Designing a minibinder against an Hsp90 activator homologue

An aspartate on one of the target's helices, surrounded by binder arginine and tyrosine side chains, is the most distinctive residue of this site. The target is an Activator of Hsp90 ATPase homologue 1/2-like C-terminal domain-containing protein from Bacteroidota, and the binder is an 85-residue minibinder. All structures and outcomes here are computed predictions, unchecked by experiment.

Target sequence: MEAVSFFPKLCTNTSAMTIEKTIEINTAPAKVWRVFTDPAVTKEMGGEYVSGWEPGSSFGWKGPDGNMYSNGVILELIPEQLLKHSLLEVQDPEILLSVITYQLIPHQDATLLAAKEELNYEVTEEQLRDAIEGWEIALRAVKDLAEKI

Starting binder sequence: MFEEEAEAIIRLIERGLEEVEDDPSKYSILKALKRALEAIKSNPDREFLDRYYAYLAFLILQFKNSKNPKIREVYRAVLRFLKKQ

Modelled complex:
């Protein structure tokens, strides 16, 4: 006996789509951390993160014109080790776009910066490749900036 | 130097601005990107460009999830530009 009529097929969201990239940065975790937290450093990226710097507080990038370019909430924070935050749609903060995790792992005299983005929306293969390339460029920018401090 | 490529990207951005006129944050990001590329075009030496690398990278990352074809064209062009550096 089959009770198929009571269970519609589940449409699985592709939230399992995850981008993970790691880069080695030839400086200490404390300096890498300043690329995220120190306005004297972040000005090289044209702005600063505005946040209460604790779980549950807002987390967004304010650009050089004073506008907020991104919106999110800190989910986890361990200074110099871990920053996990949501990325929310700026015009509709109830829409979760992704969850982003940065881990700073000491490795000899360097730091491994591991970035992970868990996407909460569907993407094509082309869009996924484009997003991966964007992360590679962004992590290189963090590396270059941290190594200049 | 990089002035010809920067000019080509600026033209792509000008078309992209029309696509985001109803999204103030995205409009502002594209305007900032255009302004940076105009500065690079005016001072196309390598050391000047190196100062702008992180700025351009962070600005363009804001569009990694865009489905708009014109915005995706800008995104890929800036990434290609930065990868050469």
């Amino acid at each position: 006996m089959e009770a198929v009529s009571f269970f519609p097929k589940l449409c699985t969201n592709t939230s399992a789509m995850t981008i993970e990239k790691t880069i080695e940065i030839n400086t200490a975790p404390a300096k890498v951390w300043r690329v995220f937290t120190d306005p004297a450093v972040t000005k090289e990226m044209g702005g600063e993160y505005v946040s209460g710097w604790e779980p549950g507080s807002s987390f967004g990038w304010k650009g050089p014109d004073g506008n907020m370019y991104s919106n999110g909430v800190i989910l986890e924070l361990i200074p110099e080790q871990l920053l996990k935050h949501s990325l929310l749609e700026v015009q509709d903060p109830e829409i979760l776009l992704s969850v982003i995790t940065y881990q700073l792992i000491p490795h000899q005299d360097a730091t491994l910066l591991a970035a992970k983005e868990e996407l909460n929306y569907e993407v094509t293969e082309e869009q996924l490749r484009d997003a991966i390339e964007g992360w590679e460029i962004a992590l290189r920018a963090v590396k270059d900036l941290a190594e200049k401090i | 130097m990089f002035e010809e490529e920067a000019e080509a990207i600026i033209r792509l951005i000008e078309r992209g601005l029309e696509e985001v006129e109803d999204d103030p944050s995205k409009y502002s990001i594209l305007k900032a990107l255009k302004r940076a590329l105009e500065a690079i075009k005016s001072n196309p030496d390598r050391e000047f460009l190196d100062r702008y690398y992180a700025y351009l990278a962070f600005l363009i990352l804001q569009f990694k999830n865009s489905k708009n074809p014109k915005i995706r064209e800008v995104y890929r062009a800036v990434l290609r530009f930065l990868k050469k550096q």

That aspartate, D130, meets the binder's fourth helix, while the second and third helices reach the target's Y69, M45 and W61. Every change below is to the binder, and the starting design is the first running best.

Trial 1 makes Y55K+R76Y, and predicted binding holds. On the third helix, lysine keeps the old tyrosine's contact with target M45 but loses G46 and P64. On the fourth, Y76 gives up arginine's salt bridges to target E126 and D130, yet still lies against D130. The running best stays.

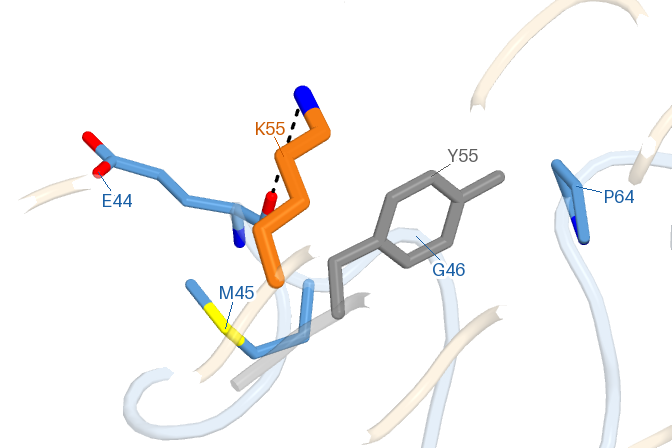
Y55K near target E44, M45, G46 and P64, with the old side chain gray, the new one orange and target residues blue. Dashes in these pictures mark polar contacts in a single prediction; a bond that most other predictions lack is treated as absent in the text.

In trial 2, predicted affinity following R76N decreases sharply, and the change is dropped. Asparagine loses the same salt bridges and hardly reaches D130. Since tyrosine was tolerated, albeit alongside Y55K, a side chain large enough to cover D130 may matter more than charge.

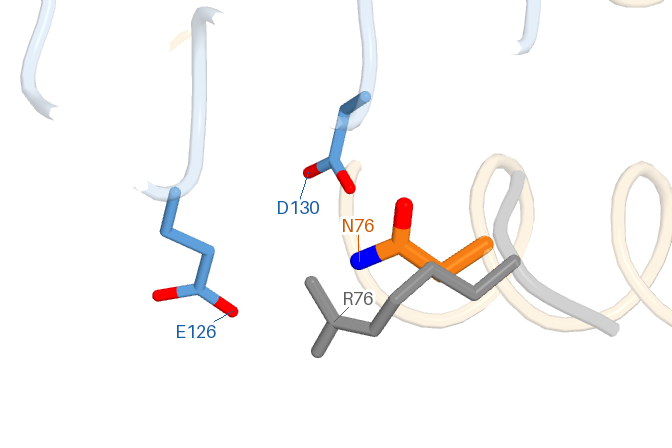
R76N beside target E126 and D130.

For trial 3, the modeled complex suggests that S25F leaves binding unchanged. This second-helix serine only grazes the target, whereas phenylalanine rests against its W61, Y69 and V90. Binder S28 loses a hydrogen bond to target N67, perhaps offsetting the added nonpolar contact. Serine stays.

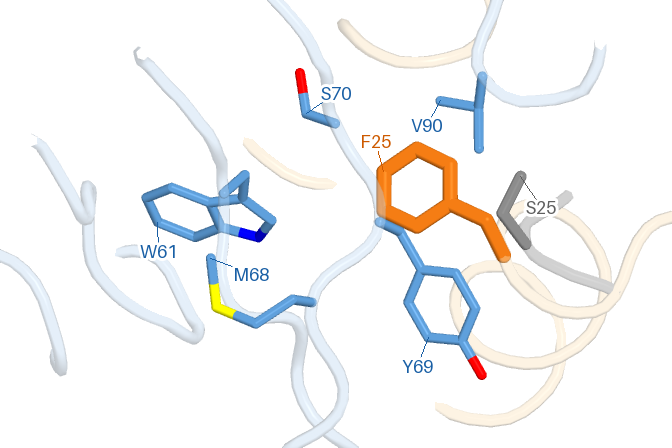
S25F among target W61, M68, Y69, S70 and V90.

Against the running best, trial 4's A32E likely wins on binding. Alanine on the second helix scarcely meets target Y69, while the longer glutamate reaches P64. Binder K26 also gains a salt bridge to target E89, though S28 loses its hydrogen bond to target D65. The extra reach may explain the gain, and A32E is carried forward.

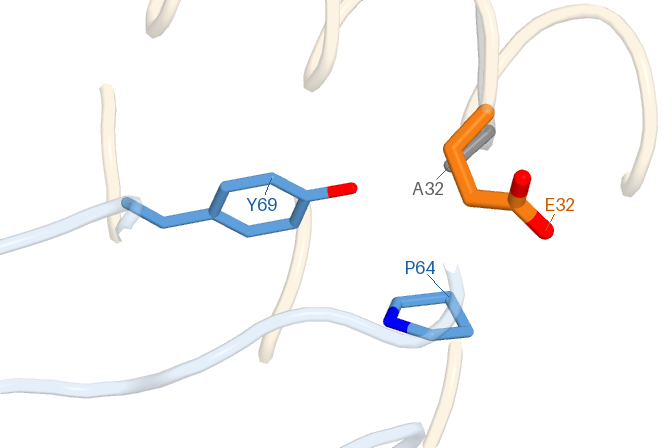
A32E near target P64 and Y69.

If the binder takes on I29V+N65H in trial 5, its engagement will likely be preserved. Valine touches target Y69 as isoleucine did. In the loop after the third helix, histidine keeps asparagine's contact and hydrogen bond with target Y121, adds a hydrogen bond to E117, and meets L87 and L97. Smaller losses elsewhere may cancel this, and neither change is kept.

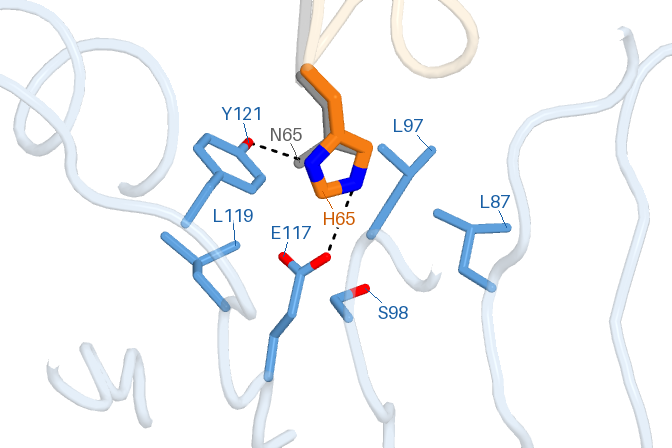
N65H among target L87, L97, S98, E117, L119 and Y121.

When trial 6 introduces D23N+I29V, predicted binding holds steady. Asparagine in the binder's loop removes a like-charge approach to target E89 and hydrogen bonds to Q91, while V29 still meets Y69. However, binder K26 loses its salt bridge to E89. The pair is set aside.

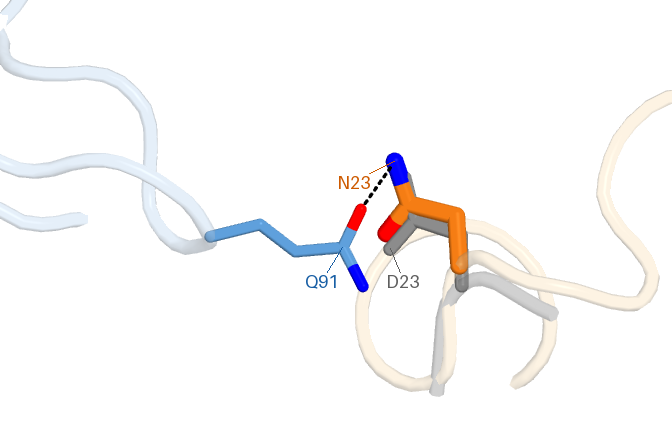
D23N beside target Q91.

Trial 7 makes K64W+R76Y, and predicted binding worsens greatly. Tryptophan trades the loop lysine's salt bridge with target E117 for a hydrogen bond and crowds in among I19, L119, V123 and A131. Y76 again lacks arginine's salt bridges, and binder Y53 leaves target I137, R140 and A141. The bulky tryptophan may shift the binder, since R76Y was tolerated earlier, but it is not tested alone. Both are discarded.

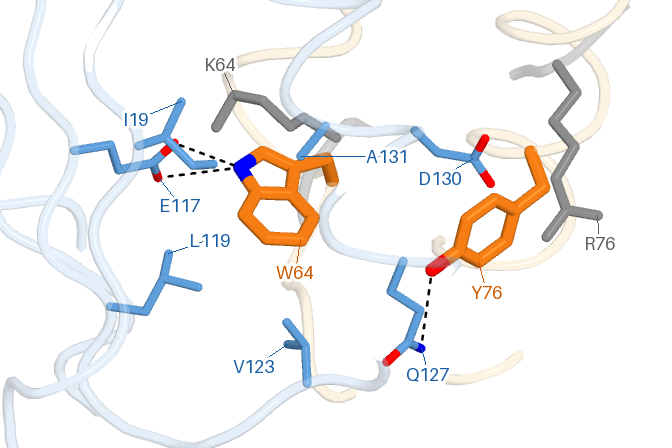
K64W+R76Y with target I19, E117, L119, V123, Q127, D130 and A131.

In trial 8, predicted affinity following F58I+N65H increases. Isoleucine on the third helix keeps phenylalanine's contacts with target M45 and W61. Histidine again extends beyond Y121 to L87, L97 and E117, its polar ring suiting that mix of nonpolar and hydrogen-bonding partners. Yet the same contacts brought only a tie in trial 5, so neither change can be credited alone. Both join A32E in the running best.

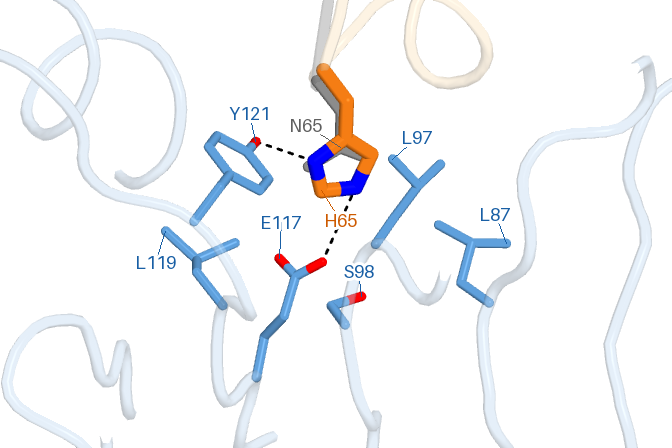
N65H with target L87, L97, S98, E117, L119 and Y121.

For trial 9, the model suggests that K67Q does not alter binding. The binder's loop lysine has no lasting partner, and glutamine finds a hydrogen bond to target Q127. Such a bond may merely replace one to water. Lysine remains.

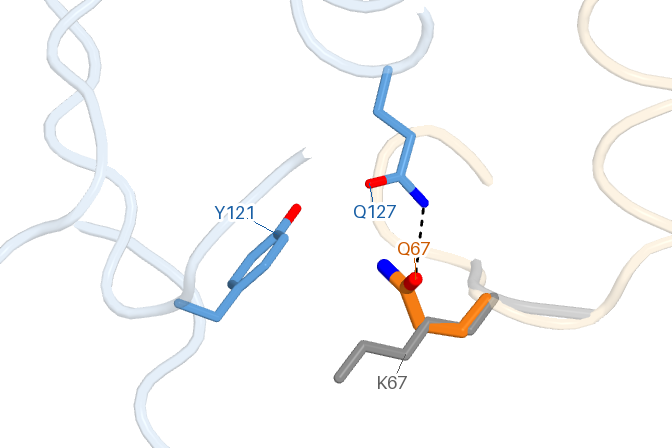
K67Q near target Y121 and Q127.

Against the running best, trial 10's P24E likely ties on binding. Proline at the start of the second helix only brushes target Q91, and glutamate does little more at N67 and Q91. The position seems peripheral, and proline stays.

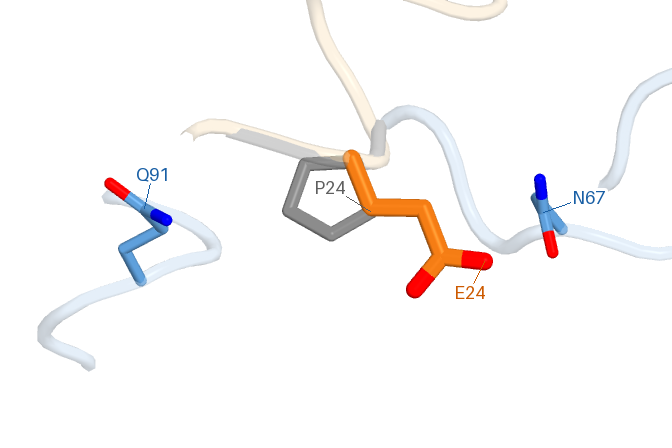
P24E near target N67 and Q91.

If the binder takes on Y53Q+K64D in trial 11, its engagement will likely be severely impaired. Glutamine abandons the third-helix tyrosine's packing against target I137, R140 and A141. Aspartate replaces the salt bridge to target E117 with a like-charge encounter. Lost packing, repulsion or both could be responsible, and the pair is rejected.

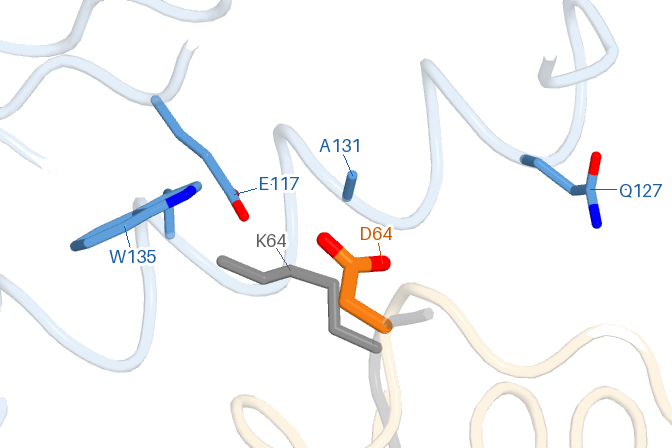
K64D near target E117, Q127, A131 and W135.

When trial 12 introduces K64S, predicted binding holds steady. Serine loses the E117 salt bridge and the A131 contact, and only skims target Y121. That bridge therefore seems dispensable, suggesting that the earlier losses involve added bulk, negative charge or the accompanying changes. Lysine is retained.

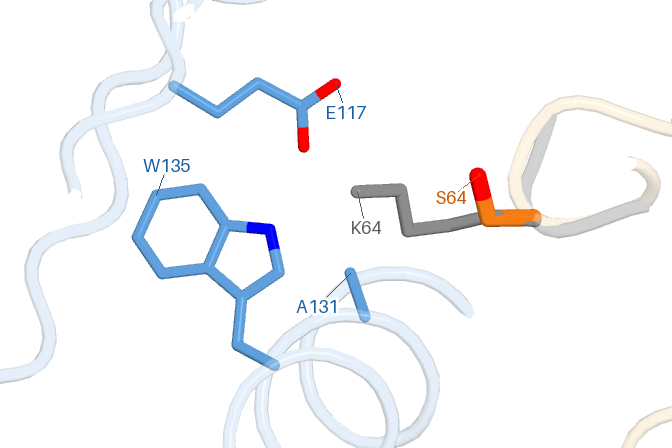
K64S near target E117, A131 and W135.

Trial 13 makes I29V+R51K, and predicted binding holds. Valine again preserves the contact with target Y69, so either branched side chain appears adequate. On the third helix, R51 has no regular partner, and lysine just grazes target E44. Neither is adopted.

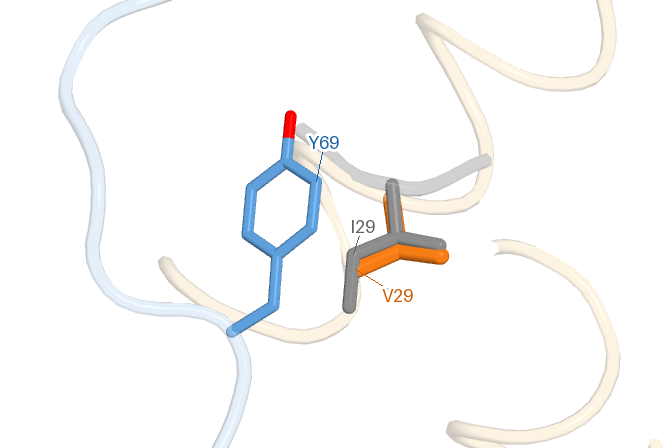
I29V against target Y69.

In trial 14, predicted affinity following D22K+Y55Q is maintained. The loop aspartate hardly meets target Q91, and lysine finds no stable partner. Glutamine lies against target M45 and G46 as tyrosine did, suggesting, like trial 1, that no ring is needed here. The running best stands.

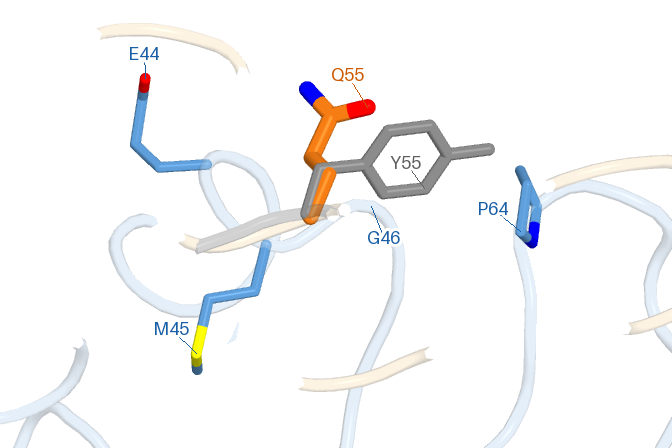
Y55Q near target E44, M45, G46 and P64.

For trial 15, the modeled complex suggests that S28M+K83Y loosens binding. Methionine cannot make serine's hydrogen bonds to target D65 and N67. On the fourth helix, tyrosine turns lysine's glancing contacts into packing on target I137 and a hydrogen bond to E136, but binder L79 loses target E133. The missing serine bonds are a plausible cause, though the effects cannot be separated. Both changes are dropped.

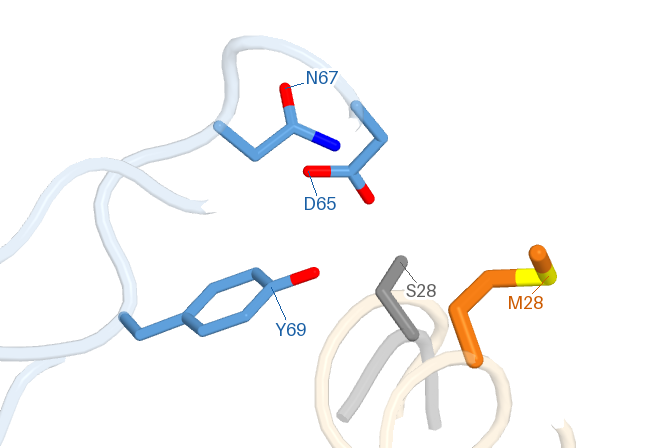
S28M near target D65, N67 and Y69.

Against the running best, trial 16's R51K likely ties on binding. Neither side chain stays in contact with the target, and the positive charge is conserved. Arginine stays.

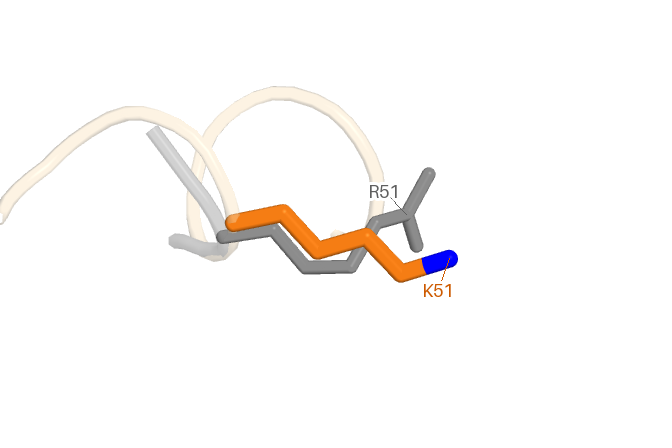
R51K, with no target residue close enough to draw.

The overall best is the design from trial 8, carrying A32E+F58I+N65H. It is predicted to bind far better than the starting design, with a confidently modeled interface.

Final binder sequence: MFEEEAEAIIRLIERGLEEVEDDPSKYSILKELKRALEAIKSNPDREFLDRYYAYLAILILQFKHSKNPKIREVYRAVLRFLKKQ

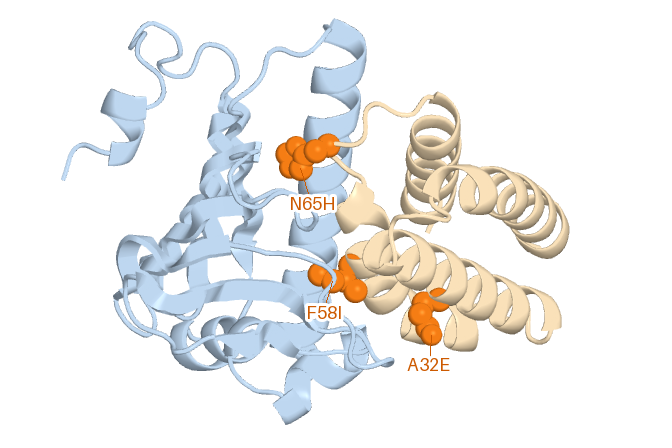
The final complex, with the target pale blue, the binder pale orange and side chains that differ from the start as orange spheres.

The predictions favor a binder that covers the target helix running from D130 to A141. Binder position 76 needs reach to D130, which arginine supplies along with salt bridges. Y53 covers target I137, R140 and A141, and both trials that lose this packing fare much worse, though each makes other changes. Binder L61, R72, Y75, L79 and L82 also line this helix but are never varied.

Elsewhere, the predictions favor glutamate at binder position 32 reaching target P64, and isoleucine at 58 against M45 and W61 together with histidine at 65 among L87, L97, E117 and Y121. A branched nonpolar residue at 29 suits target Y69, and a small hydrogen-bonding one at 28 appears to suit D65 and N67. Positions 24, 25, 51, 55 and 67 accept the substitutions tried without benefit. The clearest thing to avoid is a short side chain such as asparagine at 76. With less certainty, since they are tried only in pairs, the predictions also disfavor tryptophan or aspartate at 64, glutamine at 53, and methionine at 28 with tyrosine at 83.